User: The target is a DeoR/GlpR transcriptional regulator from Lactobacillus, possibly just one domain of it, and the binder is a 63-residue minibinder.

Target sequence: MKFERLNEIENILKINGSVSVNDLSKRFKVSKETIRKDLDYLSSKKKIGRVHGGAYSFEYNKSVPYSARDKMLVNEKKEIASIAADLIDDGNTLFIDSSTTSIQVLKKLLSDGKKLKVITNSLTCANIALKNDNIDIYMIGGSLNKKNMSFKTQTPEIYNSFNADYAVLSPSGIDVKCGITDKSASSSKMLSSFIKRAKHTLIVADHSKLDSVSAFSVSPLTEIDGIITDKINDSNSWQSAAQKYSFFIKEI

Starting binder sequence: MSEIERLLAEMRRRVEAVNASPGREASREDIKFLFKAQSRLKKLGVSVAVILGNGLKLTRRLR

In silico complex, binder last:
């Protein structure tokens, strides 16, 4: 039991980069003191760093792989996608990022029989388009990041050649103060460009993305039109932000 | 009646109807209208917040 718990804590850190004592206590149904001892043990083995109320991975320089994210919070992502898909009209042109949540939106749109033009760097979107005549796709290609199933362009000025009705995006961090943030300079440039070139920007994000700040700034909350999420932990802060910055926010 | 006034009036009507309804759950049609109206008003320089949680809240800012 303890070794299994320790291994799972390490796996969560590998995927998420950080953990909280409160969340681990609830997840494993053990006391917070037991979790603190576990984290102290892992820290003594120089596998993690400690912070107040949690821990972080020393080796968290890597995005969680697409294949792992695709299996996390699946029902929540599908519910988010159902609401987002209703906002998007047949024949619309979309910017879609490579996130698993944004891909669920595309799948729902196709399940609803909508015809779309899609502009993306996502290999997953390309694979879906190969199997579905309803998608007219433009791939922003480049070097393939196999972990994220996405291409990185060497010519980011290409983003200025496009306009879309919607940007459907799931950045890695969304914070009432810091706004939209992401984990790499290249993805942050793409997301920022998509936000600027779309008529409407929809942020589709599960709760693990809210109240989180990643290293690269993408955009202030004034530049988005909506956030669709499964859960908001700090409802007062997000209600105040929605009023201040004039965006739509929906919990499923 | 200006476009701004028409959009605000219809947004208020839909919000009030949802909040008076059993369960206080917005329909998919109401969600779509409120989102697009807020986005249009924002482009016209009118800041409007569409609510969170149970029921709906509409707040207009003067600037």
């Amino acid at each position: 039991m303890k070794f299994e718990r320790l291994n799972e804590i390490e796996n969560i850190l590998k995927i998420n980069g950080s953990v909280s004592v409160n969340d681990l206590s609830k997840r494993f149904k053990v006391s917070k003191e037991t979790i603190r001892k576990d984290l102290d043990y892992l820290s003594s083995k120089k596998k993690i760093g400690r912070v107040h109320g949690g821990a972080y991975s020393f080796e968290y320089n890597k995005s969680v792989p697409y294949s792992a994210r695709d299996k996390m919070l699946v029902n929540e992502k599908k519910e988010i996608a159902s609401i987002a898909a209703d906002l998007i009209d047949d024949g619309n042109t979309l910017f879609i990022d490579s996130s698993t949540t944004s891909i669920q939106v595309l799948k729902k749109l196709l399940s609803d029989g909508k015809k779309l033009k899609v502009i993306t760097n996502s290999l997953t979107c390309a694979n879906i388009a190969l199997k579905n005549d309803n998608i007219d796709i433009y791939m922003i290609g480049g070097s393939l990041n196999k972990k994220n199933m996405s291409f990185k362009t060497q010519t980011p000025e290409i983003y200025n050649s496009f306009n879309a009705d919607y940007a459907v995006l799931s950045p890695s961090g969304i914070d009432v103060k810091c706004g939209i943030t992401d984990k790499s300079a290249s993805s942050s440039k793409m997301l920022s460009s998509f936000i600027k070139r779309a008529k409407h920007t929809l942020i589709v994000a599960d709760h693990s993305k809210l109240d989180s700040v990643s290293a690269f700034s993408v955009s202030p909350l004034t530049e988005i039109d909506g956030i669709i999420t499964d859960k908001i932990n700090d409802s007062n802060s997000w209600q105040s932000a929605a009023q201040k910055y004039s965006f739509f926010i929906k919990e499923i | 009646m200006s476009e701004i006034e028409r959009l605000l009036a219809e947004m208020r009507r839909r919000v009030e109807a949802v909040n008076a309804s059993p369960g206080r759950e917005a329909s998919r049609e109401d969600i779509k209208f409120l989102f697009k109206a807020q986005s249009r008003l924002k482009k016209l320089g009118v800041s409007v917040a569409v609510i969170l949680g149970n029921g709906l809240k509409l707040t207009r800012r003067l600037r």

Where does the binder sit?

Advisor: It sits against the target's C-terminal strand, around F248, and the neighbouring helices and loops. All structures and binding effects discussed here are predicted, and none is measured.

The binder's second helix sets F35 among target L87, Y166, L202, D225 and F248. From that helix, R28 and K32 form salt bridges with target D86 and D89, respectively, while Q38, S39 and K42 supply hydrogen bonds. The binder's first strand lies against target Q243 and F248. Each step is compared with the template, meaning the best design so far.

User: What does G53H do?

Advisor: The predicted effect is neutral, so the template stays. Glycine in this binder loop only grazes target E251, whereas histidine rests against it and forms a hydrogen bond. That bond may do little more than replace bonds to water.

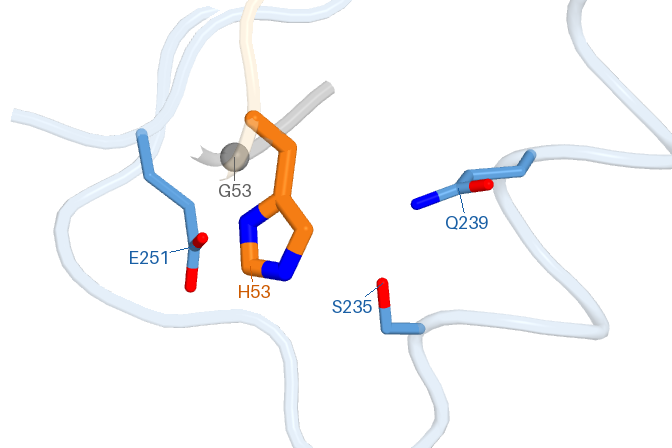
G53H is shown near target S235, Q239 and E251, with the old side chain gray, the new one orange and target residues blue. Dashes in these pictures mark polar contacts in a single prediction; some don't hold up in repeat predictions, and the text doesn't count them.

User: And F35R, in the second helix?

Advisor: The modelled interface deteriorates sharply. Phenylalanine fills the largely hydrophobic patch around target L87, L202 and F248, and with arginine the binder cannot be placed reliably. The likely cost is exchanging a fitted aromatic ring for a charge that is hard to bury.

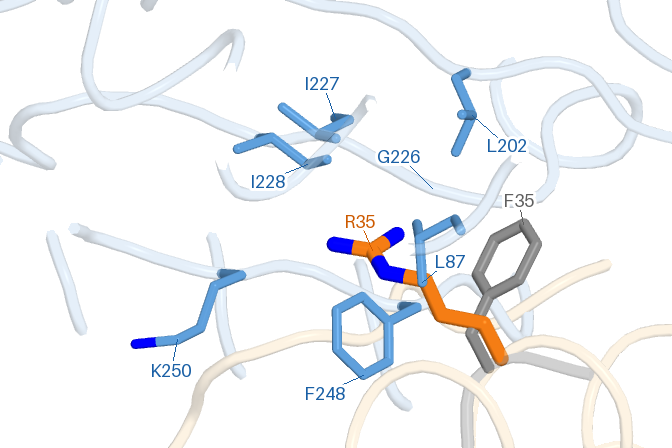
F35R is overlaid on the template's pose, near target L87, L202 and F248.

User: What about Q38D, a turn further along?

Advisor: Its predicted effect is negative. Binder Q38 lies against target F247 and F248 and hydrogen bonds to their backbone. The variant has no dependable pose, but a short, charged side chain plausibly suits these aromatic neighbours poorly.

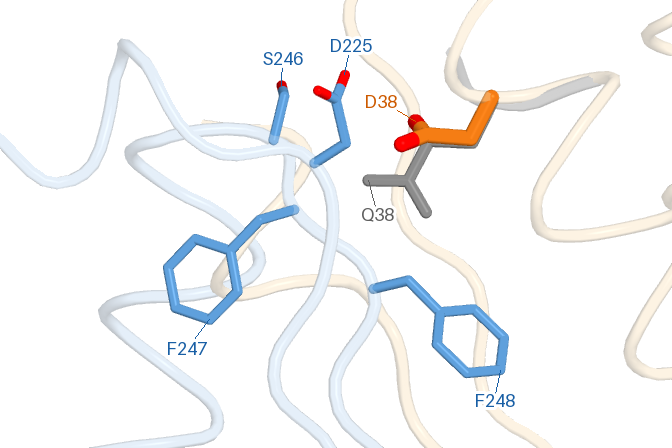
Q38D is overlaid on the template's pose, beside target D225, F247 and F248.

User: How does K36W fare?

Advisor: The modelled interface is about as good as before. This helix position gives up its salt bridge to target D89, and tryptophan finds no lasting partner. Binder Q38 also loses its hydrogen bonds to the target backbone and its packing against F248, which suggests these interactions are dispensable.

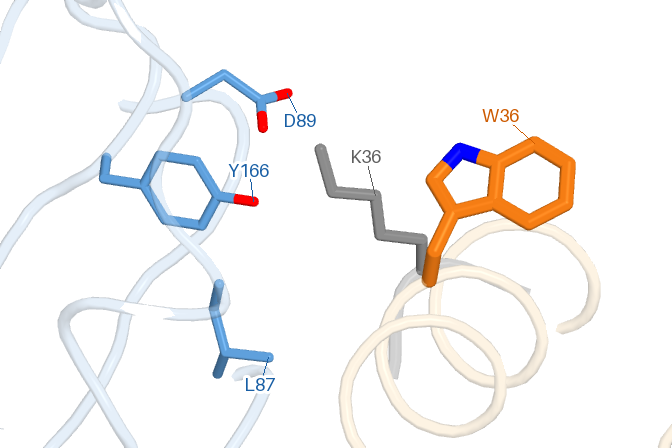
K36W is shown with target L87, D89 and Y166.

User: What happens with I31V and L34F together?

Advisor: Their predicted effect is neutral, and neither is kept. In the second helix, V31 settles against target F248 and K250, which isoleucine only brushes, while position 34 stays marginal to F248. Binder Q38 loses its hydrogen bond to F248 and V50 its packing there, so gains and losses may cancel.

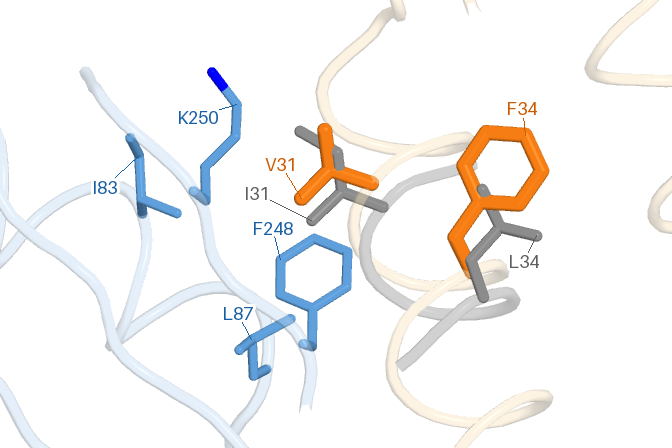
I31V and L34F are shown near target L87, F248 and K250.

User: And F35Q combined with Q38D?

Advisor: The predicted effect is strongly negative. The binder gives up both the ring in the hydrophobic patch and the amide beside target F247, and no reliable pose emerges. Q38D alone does less harm, so losing F35 probably adds to the damage.

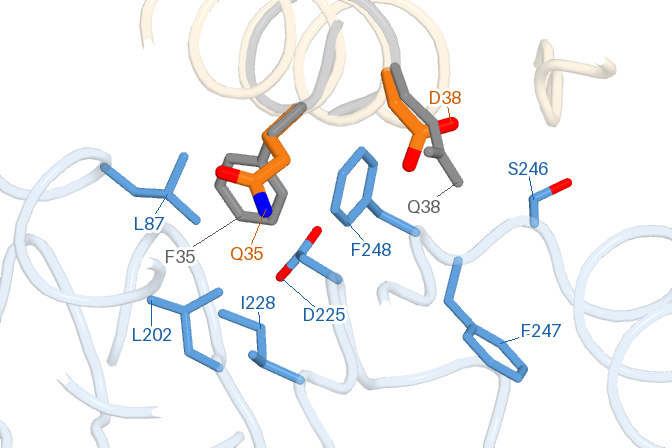
F35Q and Q38D are overlaid on the template's pose, near target L87, L202, F247 and F248.

User: What does Q38E give?

Advisor: A large deterioration of the modelled interface, with no trustworthy placement. Glutamate has nearly glutamine's shape, but it cannot donate a hydrogen bond to the target backbone, and it would bring negative charge near target D225. Since aspartate also does harm, charge is the likely common problem.

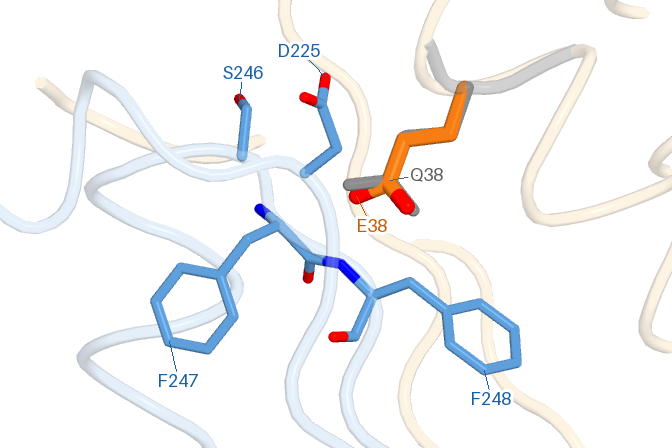
Q38E is overlaid on the template's pose, beside target D225, S246, F247 and F248.

User: What about L52D, in the first strand?

Advisor: The modelled interface holds level, so the starting design remains the template. Leucine only skims target I249. Aspartate pairs its backbone with I249 and lies against target K250 in a salt bridge. The contacts do not explain why this brings no gain.

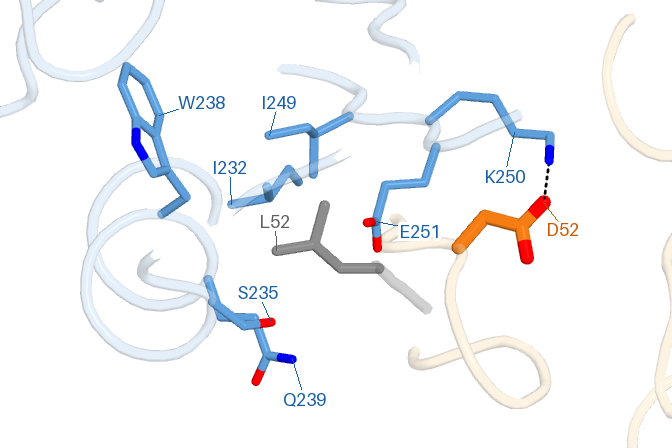
L52D is shown with target residues including I249, K250 and E251.

User: How does Q38V do?

Advisor: The modelled interface improves, and V38 enters the template. Valine keeps the contact with target F247 while giving up glutamine's hydrogen bonds and its packing against F248. Binder R28 also stops nestling against target D86. A compact nonpolar group may simply cost less to bury here than an amide or an acid.

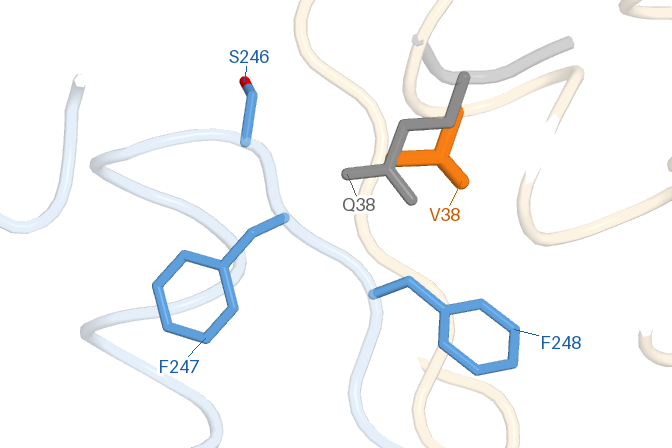
Q38V is shown beside target S246, F247 and F248.

User: And L52D on this template?

Advisor: Here the predicted effect is positive, and D52 is carried forward. With V38 present, binder L52 already pairs its backbone with target I249 and E251. Aspartate preserves that pairing and the contact with K250, loses packing against F248, and adds a salt bridge to K250. Binder R28 regains its packing against target D86.

Perhaps the charge pair pays off once the strand is already seated. A substitution that is neutral in one background can help in another.

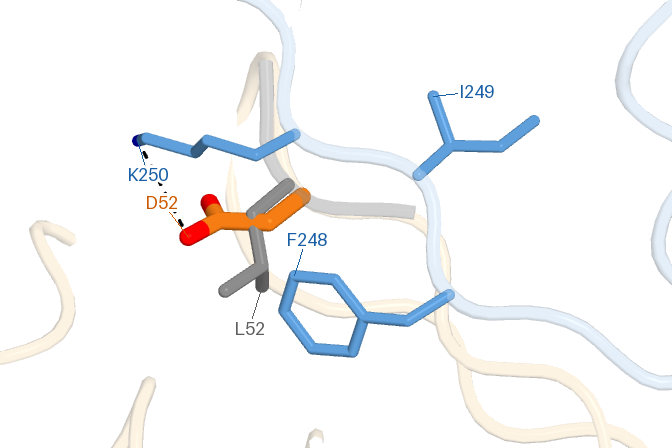
L52D is shown beside target F248, I249 and K250.

User: What does V38W do?

Advisor: It has a strongly negative predicted effect. Tryptophan reaches beyond target F247 to D225 and S246, and binder K36 gains a hydrogen bond to the target L87 backbone. However, binder R28 loses contacts at target S82 and I83, and F35 no longer meets target G226. The bulky ring seems to disturb how the helix sits.

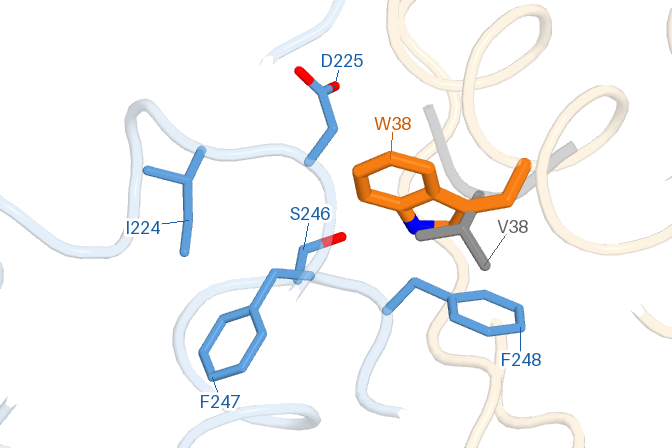
V38W is shown among target D225, S246, F247 and F248.

User: And R61Q, near the binder's C-terminus?

Advisor: The modelled interface is essentially unchanged in quality, and R61 stays. Arginine leans on target K244, while glutamine only brushes Q243 and K244. This loop contact appears to contribute little.

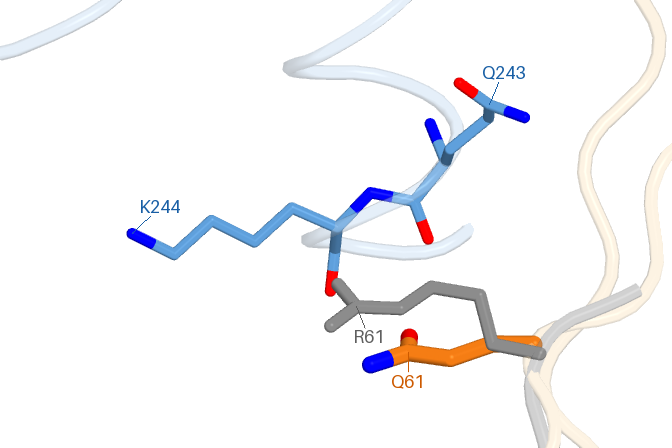
R61Q is shown near target Q243 and K244.

User: What comes of V38S?

Advisor: The modelled interface deteriorates greatly. Serine loses valine's contact with target F247 and scarcely reaches F248. Binder D52 also loses its backbone bond to target E251, and R61 its contact with target K244. Small size is apparently not enough, and the position seems to need nonpolar surface too.

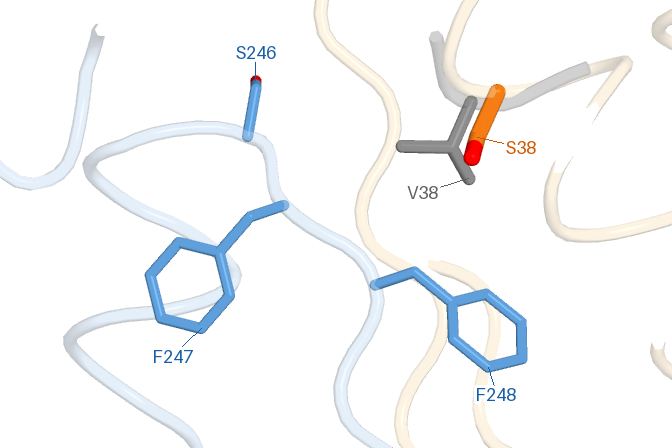
V38S is shown beside target S246, F247 and F248.

User: What about K57H, in the second strand?

Advisor: The predicted effect is negative. Lysine hydrogen bonds to target Q239, whereas histidine makes no persistent contact, probably because it lacks the reach.

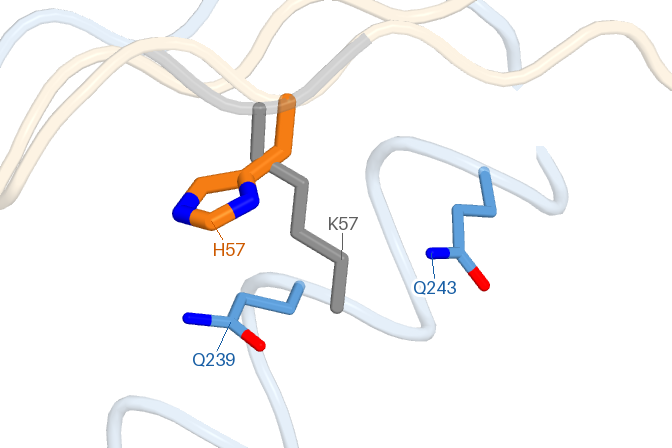
K57H is shown with target Q239 and Q243.

User: How do R28P and K36L fare together?

Advisor: The modelled interface improves, and both join the template. Binder P28 still rests on target D86, but arginine's salt bridge there and its contacts with S82 and I83 disappear. Binder L36 trades the salt bridge with target D89 for packing against H200. Elsewhere, binder I31 and I51 lose contact with target K250 and A242, respectively.

Proline is often comfortable near the start of a helix, and leucine adds nonpolar contact. Either could help, and this step does not separate them.

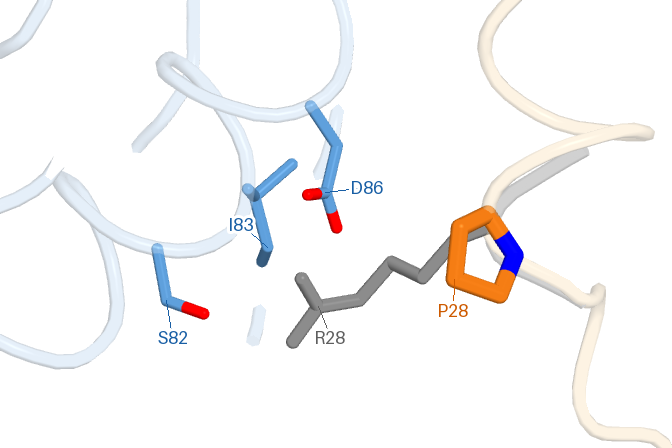
R28P is shown near target S82, I83 and D86.

User: What happens with D52K and T59Q?

Advisor: The pair has a negative predicted effect. Binder K52 finds a salt bridge with target E251 and a hydrogen bond to Q239, but loses the backbone pairing and the contacts with F248 and K250. Position 59 stays against target Q243. Binder I31 regains target K250, while binder L34, F35 and A49 each lose some packing. Reversing the charge beside K250 may unseat the strand, though neither substitution is isolated.

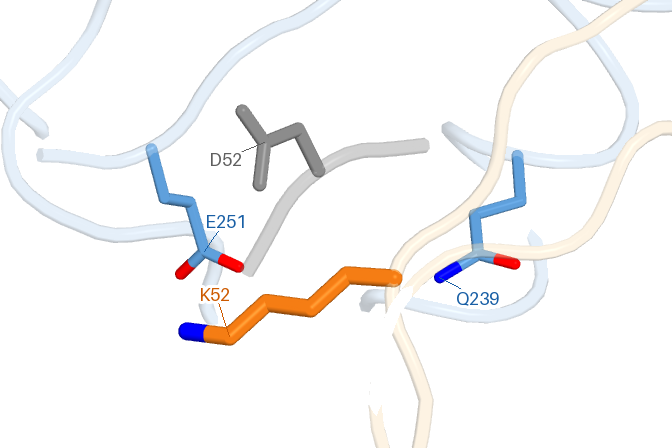
D52K is shown near target Q239 and E251, with the old binder overlaid on the new pose.

User: And P28R with T59S?

Advisor: The predicted effect is neutral, so the template keeps P28 and T59. Arginine recovers its network with target S82, I83 and D86, and serine adds a hydrogen bond to target Q243. Binder I31 and I51 also regain their lost packing. The richer contacts bring no net benefit. This hints that L36 matters more than P28 in the earlier gain, although T59S clouds the comparison.

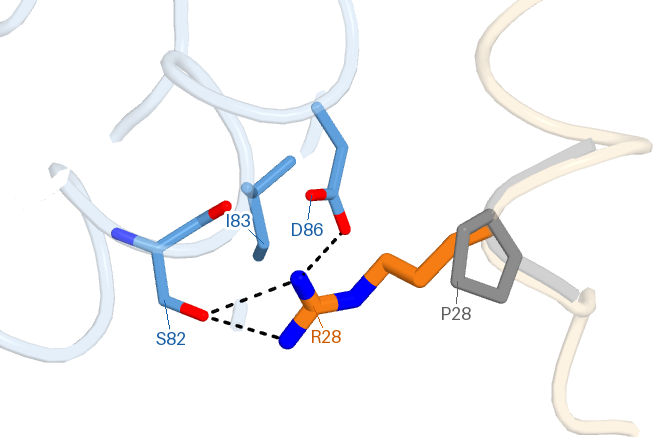
P28R is shown near target S82, I83 and D86.

User: What do V48N and K57F do?

Advisor: The modelled interface deteriorates severely, and the binder shifts. In the first strand, V48 hardly engages the target, whereas asparagine bonds to the Q243 backbone and presses against Q243 and K244. Binder F57 replaces the hydrogen bond to target Q239 with packing against I232, Q239 and I249.

Binder I31 and L58 gain contacts, but S47, A49 and V50 lose theirs with target S246, A242 and F248, respectively. The new interactions may pull the strands out of position, and either substitution could be responsible.

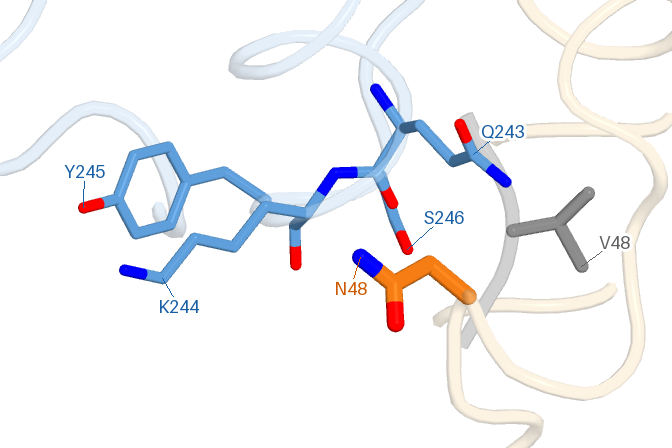
V48N is shown near target Q243, K244 and S246, with the old binder overlaid on the new pose.

User: Which design is best overall?

Advisor: The template carrying R28P, K36L, Q38V and L52D. Its modelled interface is greatly improved over the start and is predicted with confidence.

Final binder sequence: MSEIERLLAEMRRRVEAVNASPGREASPEDIKFLFLAVSRLKKLGVSVAVIDGNGLKLTRRLR

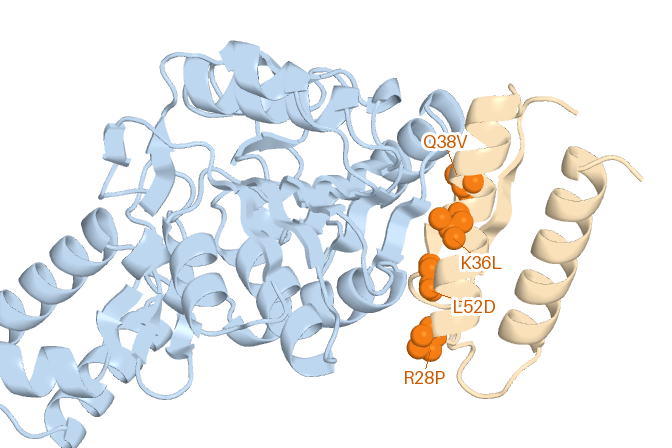
The final complex is shown with the target pale blue, the binder pale orange and the side chains that differ from the start as orange spheres.

User: What does this target want from a binder?

Advisor: The predictions favor a helix with phenylalanine at 35, seated among target L87, Y166, L202 and F248, and a compact nonpolar residue such as valine at 38, against target F247. Binder K32, S39 and K42 supply the surrounding polar contacts, though no step tests them. P28 and L36 are favored as a pair.

Alongside the helix, the predictions favor a binder strand paired with target I249 and E251, with aspartate at 52 facing target K250, and a lysine at 57 reaching target Q239. Binder positions 53 and 61 appear more tolerant.

They disfavor polar or charged replacements at 35, and acidic, very bulky or small polar residues at 38. K57H and the combinations D52K with T59Q and V48N with K57F also fare poorly. Extra contacts alone do not ensure stronger predicted binding, and keeping both helix and strand seated appears to matter more.